A proline flanked by alanine and aspartate sat on a loop of the target, a bacterial lipocalin-like domain-containing protein, offering its nonpolar ring to an 84-residue helical minibinder. All the structures here were computer models, and every binding outcome was a prediction drawn from them rather than a measurement.

Target sequence: MTIKTSSSAVALGAGLLLALSACSAQPAGDASAPLDGQWRMTSLEAGGEGNYLEVPYSGQVIFDGDLFSVQASNPDVAAPDTAYTVSGYEAYYGLVDVDEDEGSFTVEVENALARDLVGQTLERRFEVEGDTLVLTPADPSEGWRVTYERLNAE

Starting binder sequence: PPLTPEEEELLRQMIIEMRFLFFQFPQMNRQFDRLEEKAENEENGDGLERVRARRDRMSAQFAERFQEVYERLVRLLYEIRRRQ

Predicted starting complex, target first:
Amino acid sequence: MTIKTSSSAVALGAGLLLALSACSAQPAGDASAPLDGQWRMTSLEAGGEGNYLEVPYSGQVIFDGDLFSVQASNPDVAAPDTAYTVSGYEAYYGLVDVDEDEGSFTVEVENALARDLVGQTLERRFEVEGDTLVLTPADPSEGWRVTYERLNAE
Amino acid sequence: PPLTPEEEELLRQMIIEMRFLFFQFPQMNRQFDRLEEKAENEENGDGLERVRARRDRMSAQFAERFQEVYERLVRLLYEIRRRQ
Repeated sequence: MTIKTSSSAVALGAGLLLALSACSAQPAGDASAPLDGQWRMTSLEAGGEGNYLEVPYSGQVIFDGDLFSVQASNPDVAAPDTAYTVSGYEAYYGLVDVDEDEGSFTVEVENALARDLVGQTLERRFEVEGDTLVLTPADPSEGWRVTYERLNAE
Repeated sequence: PPLTPEEEELLRQMIIEMRFLFFQFPQMNRQFDRLEEKAENEENGDGLERVRARRDRMSAQFAERFQEVYERLVRLLYEIRRRQ
């Protein structure tokens, strides 16, 4: 009885199945990685459709993982405050949640100069191209667009 | 007589500023609308009162700025007409 081929092949097949069962799900992307860094405001444009005007704000935004911090200043001390400024200054920090597929993020405000912002969730759209970041409101009718350049870019 | 180049530039700048204020005011009101809605939904009466106070201050700032720009524009137009 020369039965050489049936039992050895079955044993090798079981070993290969164990080797193929390894599956790693990699995150589709770390959406905070494109935003990570320190960004200096280079322009703020405000207005309506087809009528944007540059506004002479200065500012800085920082993304560090899920941490977010922003400051901005209007040098025109007589200008009306926005919902985010007190005496022309905007400052808040909180936790950011990035949706890379939608090109948007939310910030849950933990602390702010304008104290009623605490606990608010703010939503923004973003576009990153190299060392340039553009933020716009989730609702385009708010009519602002801010541009930043990455600090210490090479 | 035609406007001087300086008069043309001043008038253009004032018209641009007036137009910008007209567009900006509704946008800022939408920002405050969202903050008020959040405070109402969370039943945060103290927070809502603070948002409304800041909104009232913003509205007063706009009214003052509108009046200031309007008065400057009217004076410029009067000076242009007077020298004709």

That proline was Pro80, in a target loop that included Asp76, Thr82 and Ala83. The binder's first helix reached from the target's Leu53 past this loop to Gln120, while its second lay against the loop and the target's Asp116. Each variant was made from the best design so far and compared with it. Mutated residues always belong to the binder, and their contact partners to the target.

The first variant combined Arg34 to Gln with Phe62 to Leu. Arg34, in the first helix, had formed salt bridges with Asp139 and Glu142, and Phe62, in the second, had rested on Pro80. The pair was predicted to be strongly deleterious. No reliable binding pose emerged, and the loss of either the charge or the ring could have been responsible.

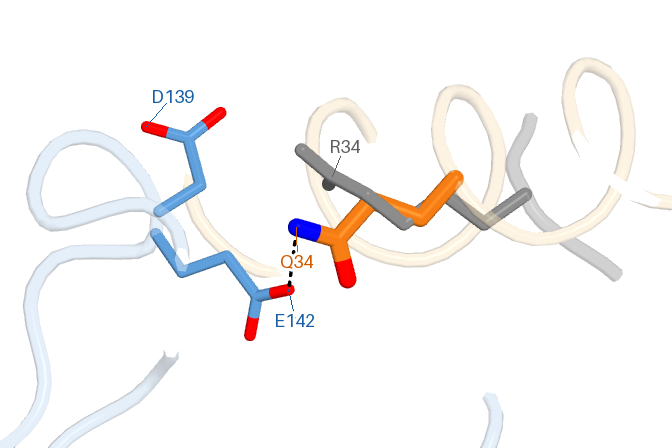
Arg34 to Gln near Asp139 and Glu142, with the old side chain gray, the new one orange and target residues blue. Here and below, any dashes link polar atoms that lie close in one sampled model; the text follows the consensus of the predictions, so the two can differ.

Arg65 to Tyr replaced a second-helix residue that had made a salt bridge with Asp76. By the score, this variant was far inferior. The complex could not be modeled with confidence, suggesting that the charge pair helped hold the helix against the loop.

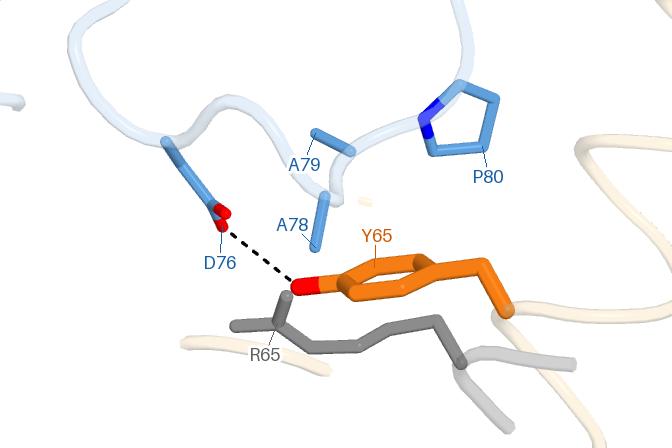
Arg65 to Tyr near Asp76, Ala79 and Pro80.

Phe62 to Ile, made alone, changed the side chain lying on Pro80. It was predicted to be deleterious. Isoleucine still reached the proline, but the binder shifted and its Arg34 stopped packing against Asp139. Aromatic faces stack well on proline rings, and a branched side chain probably made a poorer seat.

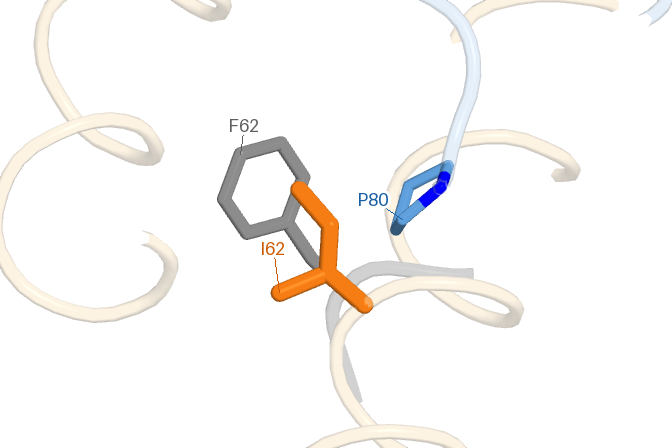
Phe62 to Ile beside Pro80.

Arg19 to Ile altered a first-helix residue that had hydrogen-bonded to the target's Asn51. The variant proved superior by the score and became the best design so far. Ile19 made no lasting target contact, but the binder's Gln61 gained packing and a hydrogen bond with Asp81, and its Arg54 packed against Asp116. The Asn51 bond was evidently dispensable, though the local contacts did not explain the gain.

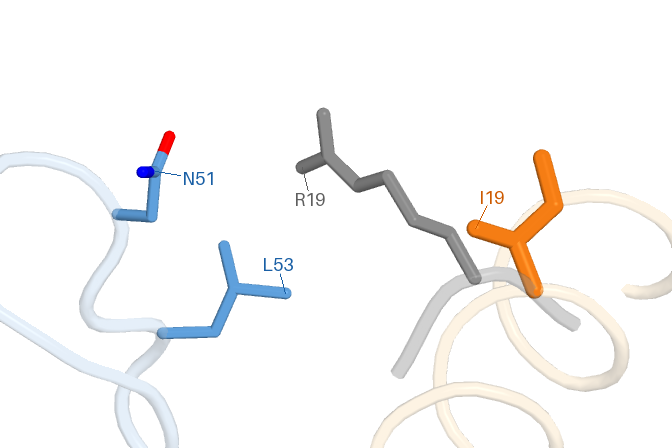
Arg19 to Ile near the target's Asn51 and Leu53.

Gln27 to Val came together with Gln61 to Ala. Gln27, in the first helix, had touched Gly47 and Gly143 and hydrogen-bonded to the Gly47 backbone; Gln61, in the second, had touched Pro80 and bonded to Asp81. The prediction was strongly deleterious. With hydrogen-bonding groups removed from both helices, no dependable pose remained, and neither mutation could be singled out.

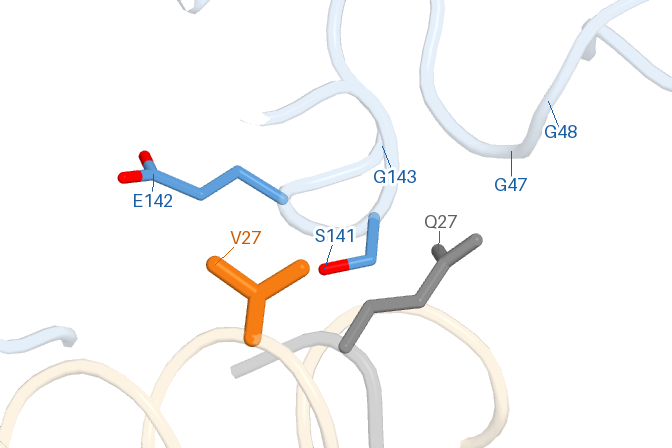
Gln27 to Val near Gly47, Glu142 and Gly143.

Met28 to Leu changed a first-helix residue packed against Thr82. This mutation was predicted to be beneficial and was carried forward with Ile19. Leucine kept the Thr82 contact, while the binder's Lys38 gained a hydrogen bond to the Gly119 backbone and its Arg54 lost its packing on Asp116. A compact, less flexible side chain may have fitted the loop more neatly.

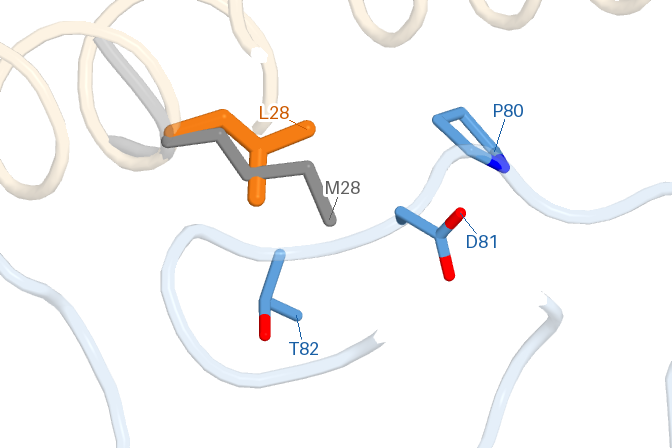
Met28 to Leu near Pro80, Asp81 and Thr82.

Phe62 to Ile was then paired with Arg72 to Glu. Phe62 had covered Pro80, whereas Arg72, farther along the second helix, had no regular target contact. The result was far inferior by the score, and the binder found no convincing pose. Ile62 had already been unfavorable, and adding negative charge against an acidic target may have compounded the damage.

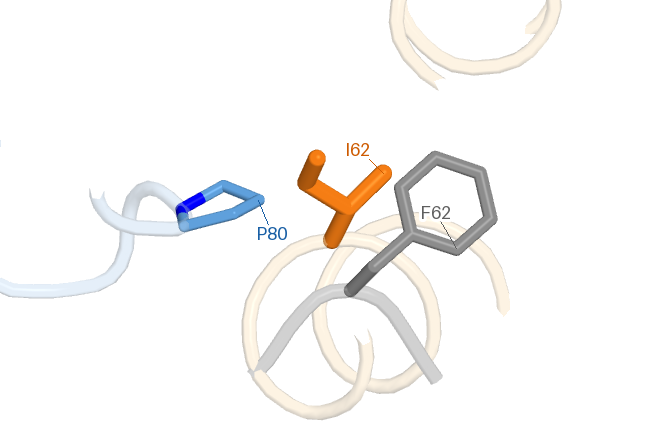
Phe62 to Ile beside Pro80.

Phe32 to Ile replaced a first-helix ring that had lain against Thr82 and Ala83. The predicted effect was strongly deleterious. No trustworthy pose was obtained, which suggested that this stretch of loop needed a broad, flat side chain and that hydrophobicity alone was insufficient.

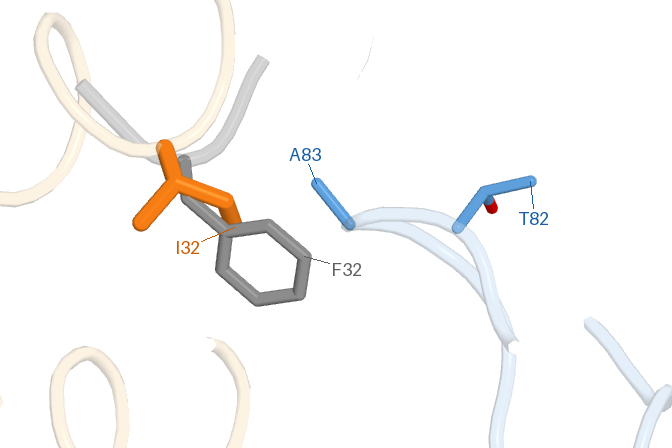
Phe32 to Ile near Thr82 and Ala83.

Arg50 to Ala and Arg65 to Tyr removed two second-helix arginines, one packed against Asp116 and the other paired with Asp76. Together they were far inferior by the score. In a different pose, Ala50 lost touch with the target, while Tyr65 hydrogen-bonded to Asp76 and packed on Ala79 and Pro80. As tyrosine had also fared badly alone, a neutral hydrogen bond seemed a poor substitute for the salt bridge.

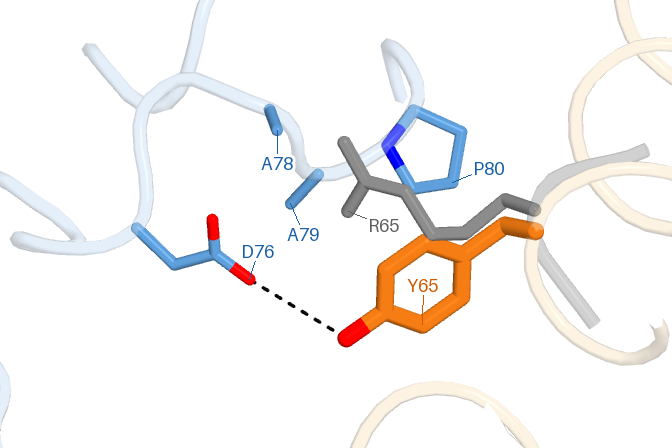
Arg65 to Tyr near Asp76, Ala79 and Pro80.

Val51 to Arg lengthened a second-helix side chain of the binder that had packed against Asp116. The mutation was predicted to be deleterious. Arginine kept that contact and bonded to the Asp116 backbone, but formed no salt bridge, and the binder's Lys38 lost its bond to Gly119. The binder's Arg50 and Arg54 were already close, so another long cation may have crowded the area.

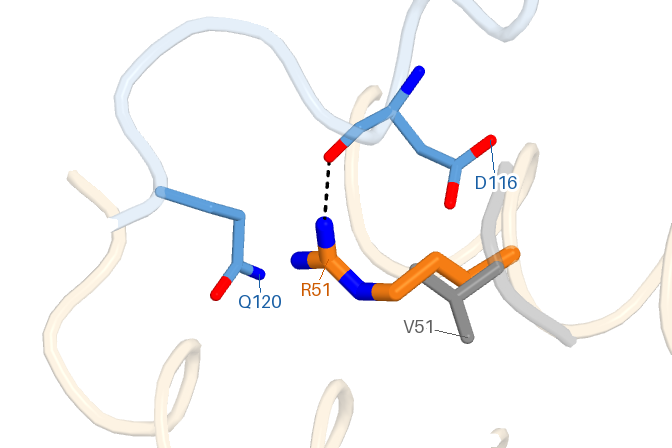
The binder's Val51 to Arg near Asp116 and Gln120.

Arg50 to Ala was next combined with Gln61 to Ala, shortening residues that had met Asp116 and the Pro80–Asp81 segment, respectively. The score ranked this variant inferior. The binder sat differently, with Ala50 off the target and Ala61 only grazing Pro80. The missing Asp81 hydrogen bonds were a plausible cause, though Arg50 could also have mattered.

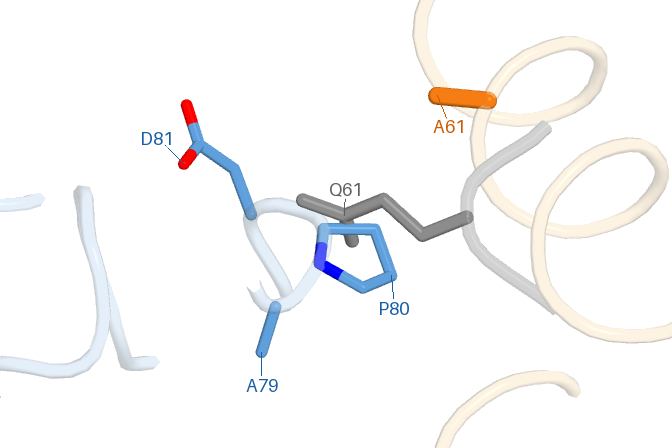
Gln61 to Ala near Ala79, Pro80 and Asp81.

Leu28 to Met restored the original residue against Thr82, and Arg65 to Leu replaced the partner of Asp76. This combination was predicted to be strongly deleterious. Met28 still touched Thr82 and Leu65 packed on Pro80, but the salt bridge was gone and the binder's Gln61 lost packing and a hydrogen bond with Asp81. Both mutations probably contributed, given the earlier results at these positions.

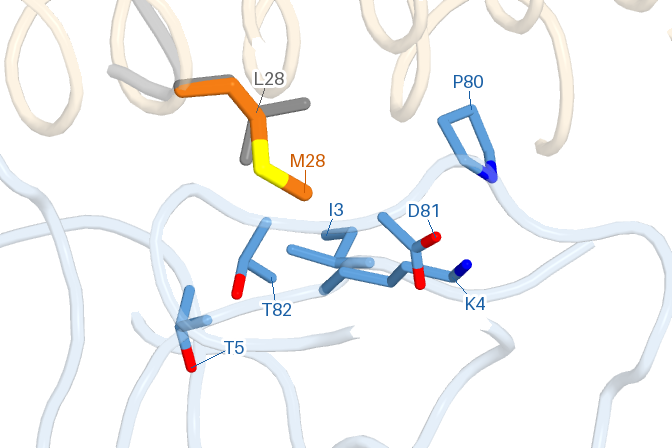
Leu28 to Met near Pro80, Asp81 and Thr82.

Phe32 to Tyr added a hydroxyl to the ring against Thr82 and Ala83. The predicted effect was neutral, so phenylalanine stayed. Tyrosine preserved the packing and hydrogen-bonded to the backbones of Asp81 and Thr82, while the binder's Met58 reached Pro80 and its Gln61 reached Ala79. The ring appeared to be what counted; the new bonds perhaps only repaid the cost of taking a hydroxyl out of water.

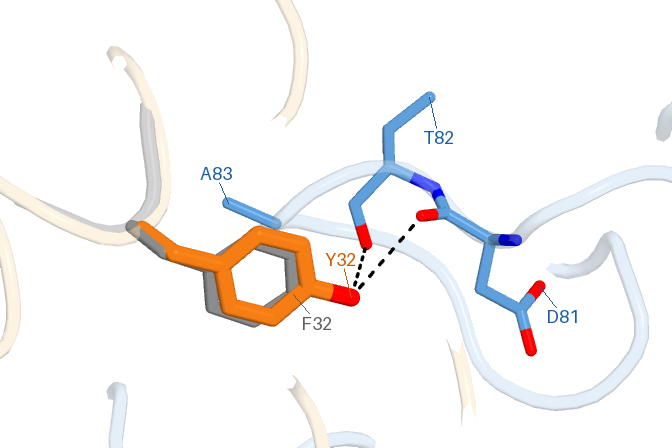
Phe32 to Tyr near Asp81, Thr82 and Ala83.

Gln27 to Pro replaced the residue that had bonded to the Gly47 backbone and touched Gly143. The score was essentially unchanged, and the mutation was not kept. Proline packed on Glu142 and Gly143 without the hydrogen bond, so that bond seemed replaceable, even by a residue that often strains helices.

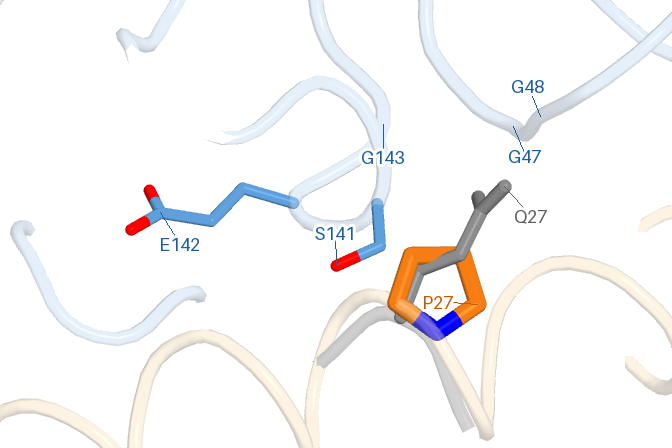
Gln27 to Pro near Gly47, Glu142 and Gly143.

Leu35 to Ile was made alongside Phe62 to Tyr. Leu35, in the first helix, had packed on Leu117 and Gln120, with a backbone hydrogen bond to the latter, and Phe62 had lain on Pro80. The pair was predicted to be beneficial, and both entered the best design so far. The new residues kept the same partners, with tyrosine preserving an aromatic face on the proline. Subtler shape matching may have helped, but the credit could not be divided.

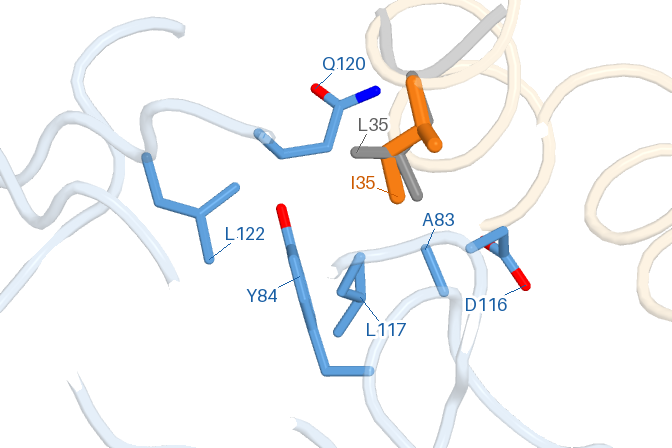
Leu35 to Ile near Leu117 and Gln120.

Phe32 to Ile returned with Arg54 to Leu. Phe32 had covered Thr82 and Ala83; Arg54, in the second helix, had bonded to the Ala83 backbone, packed on Ala114 and formed a salt bridge with Asp116. The variant was far inferior by the score and could not be placed reliably. Ile32 alone had done as much, so this revealed little about Arg54.

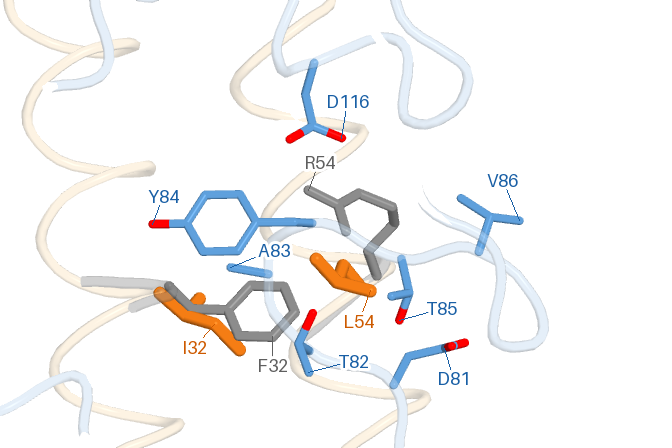
Arg54 to Leu and Phe32 to Ile near Thr82, Ala83 and Asp116.

Arg54 to Tyr changed only that link between Ala83 and Asp116. It was predicted to be strongly deleterious. No credible pose remained, probably because arginine could engage a backbone carbonyl and a carboxylate together, which a rigid, uncharged ring could not readily do.

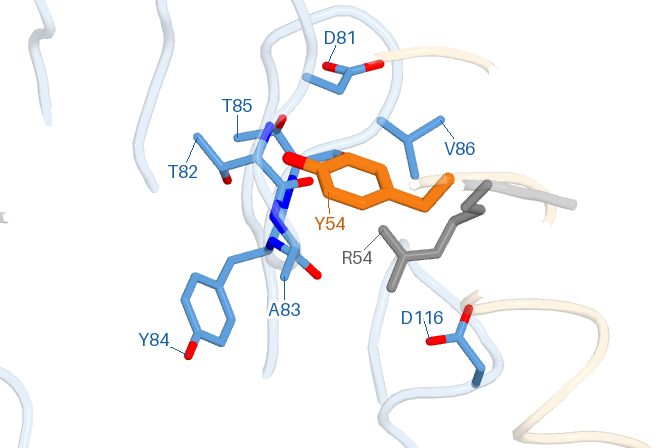
Arg54 to Tyr near Ala83, Tyr84 and Asp116.

Gln27 to Phe accompanied Gln61 to Asn. Gln27 had touched Gly47, Glu142 and Gly143 and bonded to the Gly47 backbone, while Gln61 had packed on Pro80 and bonded to Asp81. By the score, the variant was inferior. Phe27 kept the packing without the bond, and Asn61 touched only Pro80. The binder's Arg34 gained a salt bridge to Glu142, but its Lys38 lost the Gly119 bond. Asparagine may have been too short to reach Asp81, though its effect was not isolated.

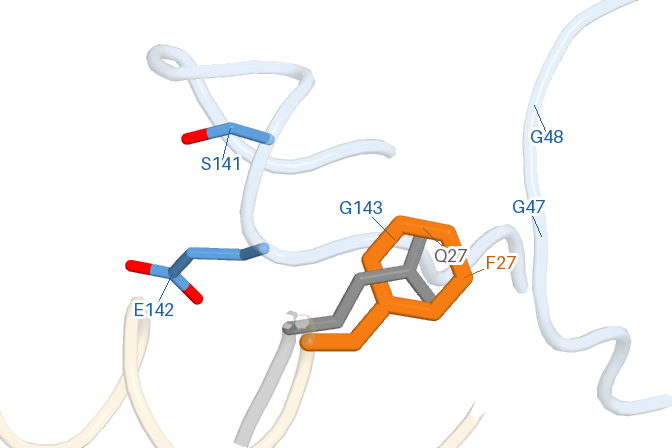
Gln27 to Phe near Gly47, Glu142 and Gly143.

Leu28 to Phe enlarged a side chain that now touched both Pro80 and Thr82. The mutation was predicted to be strongly deleterious. Phenylalanine retained only Thr82, and although the binder's Arg54 and Arg65 gained some packing, its Gln27 stopped packing on Gly47 and its Lys38 lost bonds to Gly119 and Thr121. The ring was probably too bulky, disturbing how the first helix lay.

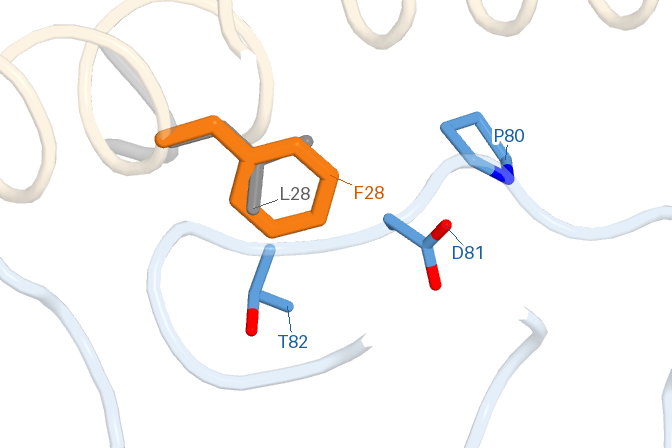
Leu28 to Phe near Pro80, Asp81 and Thr82.

The best design overall carried Arg19 to Ile, Met28 to Leu, Leu35 to Ile and Phe62 to Tyr. It was far superior to the start by the score, and its interface was modeled with confidence.

Final binder sequence: PPLTPEEEELLRQMIIEMIFLFFQFPQLNRQFDRIEEKAENEENGDGLERVRARRDRMSAQYAERFQEVYERLVRLLYEIRRRQ

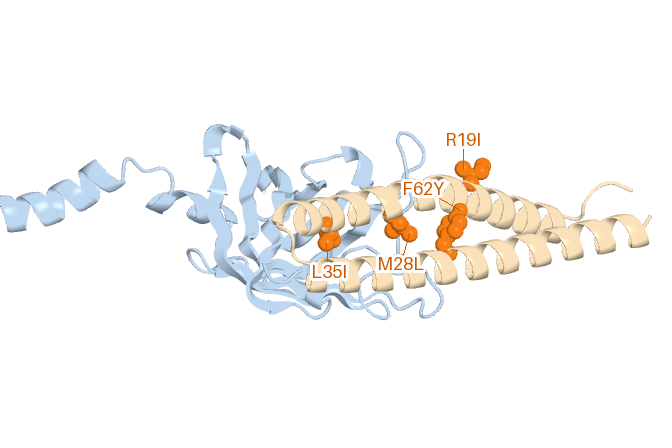
The final complex, with the target pale blue, the binder pale orange and the mutated side chains as orange spheres.

The predictions favored a binder that gripped the target's Pro80 loop with both helices. That meant aromatic rings at binder position 32, against Thr82 and Ala83, and at 62, against Pro80, with a compact leucine at 28. They favored arginine at 54 for Ala83 and Asp116, and at 65 for Asp76. Glutamine at 61, reaching Asp81, also appeared useful, although it was never changed alone. Aliphatic side chains suited position 35, against Leu117 and Gln120, and position 51, against Asp116, while the hydrogen bonds from 19 and 27 seemed optional.

The modeled results argued against branched aliphatic replacements for the two rings, neutral replacements for Arg54 or Arg65, a ring at 28 and an arginine at 51. New contacts did not by themselves improve predicted binding, and the favored designs kept the existing rings and those two salt bridges in place.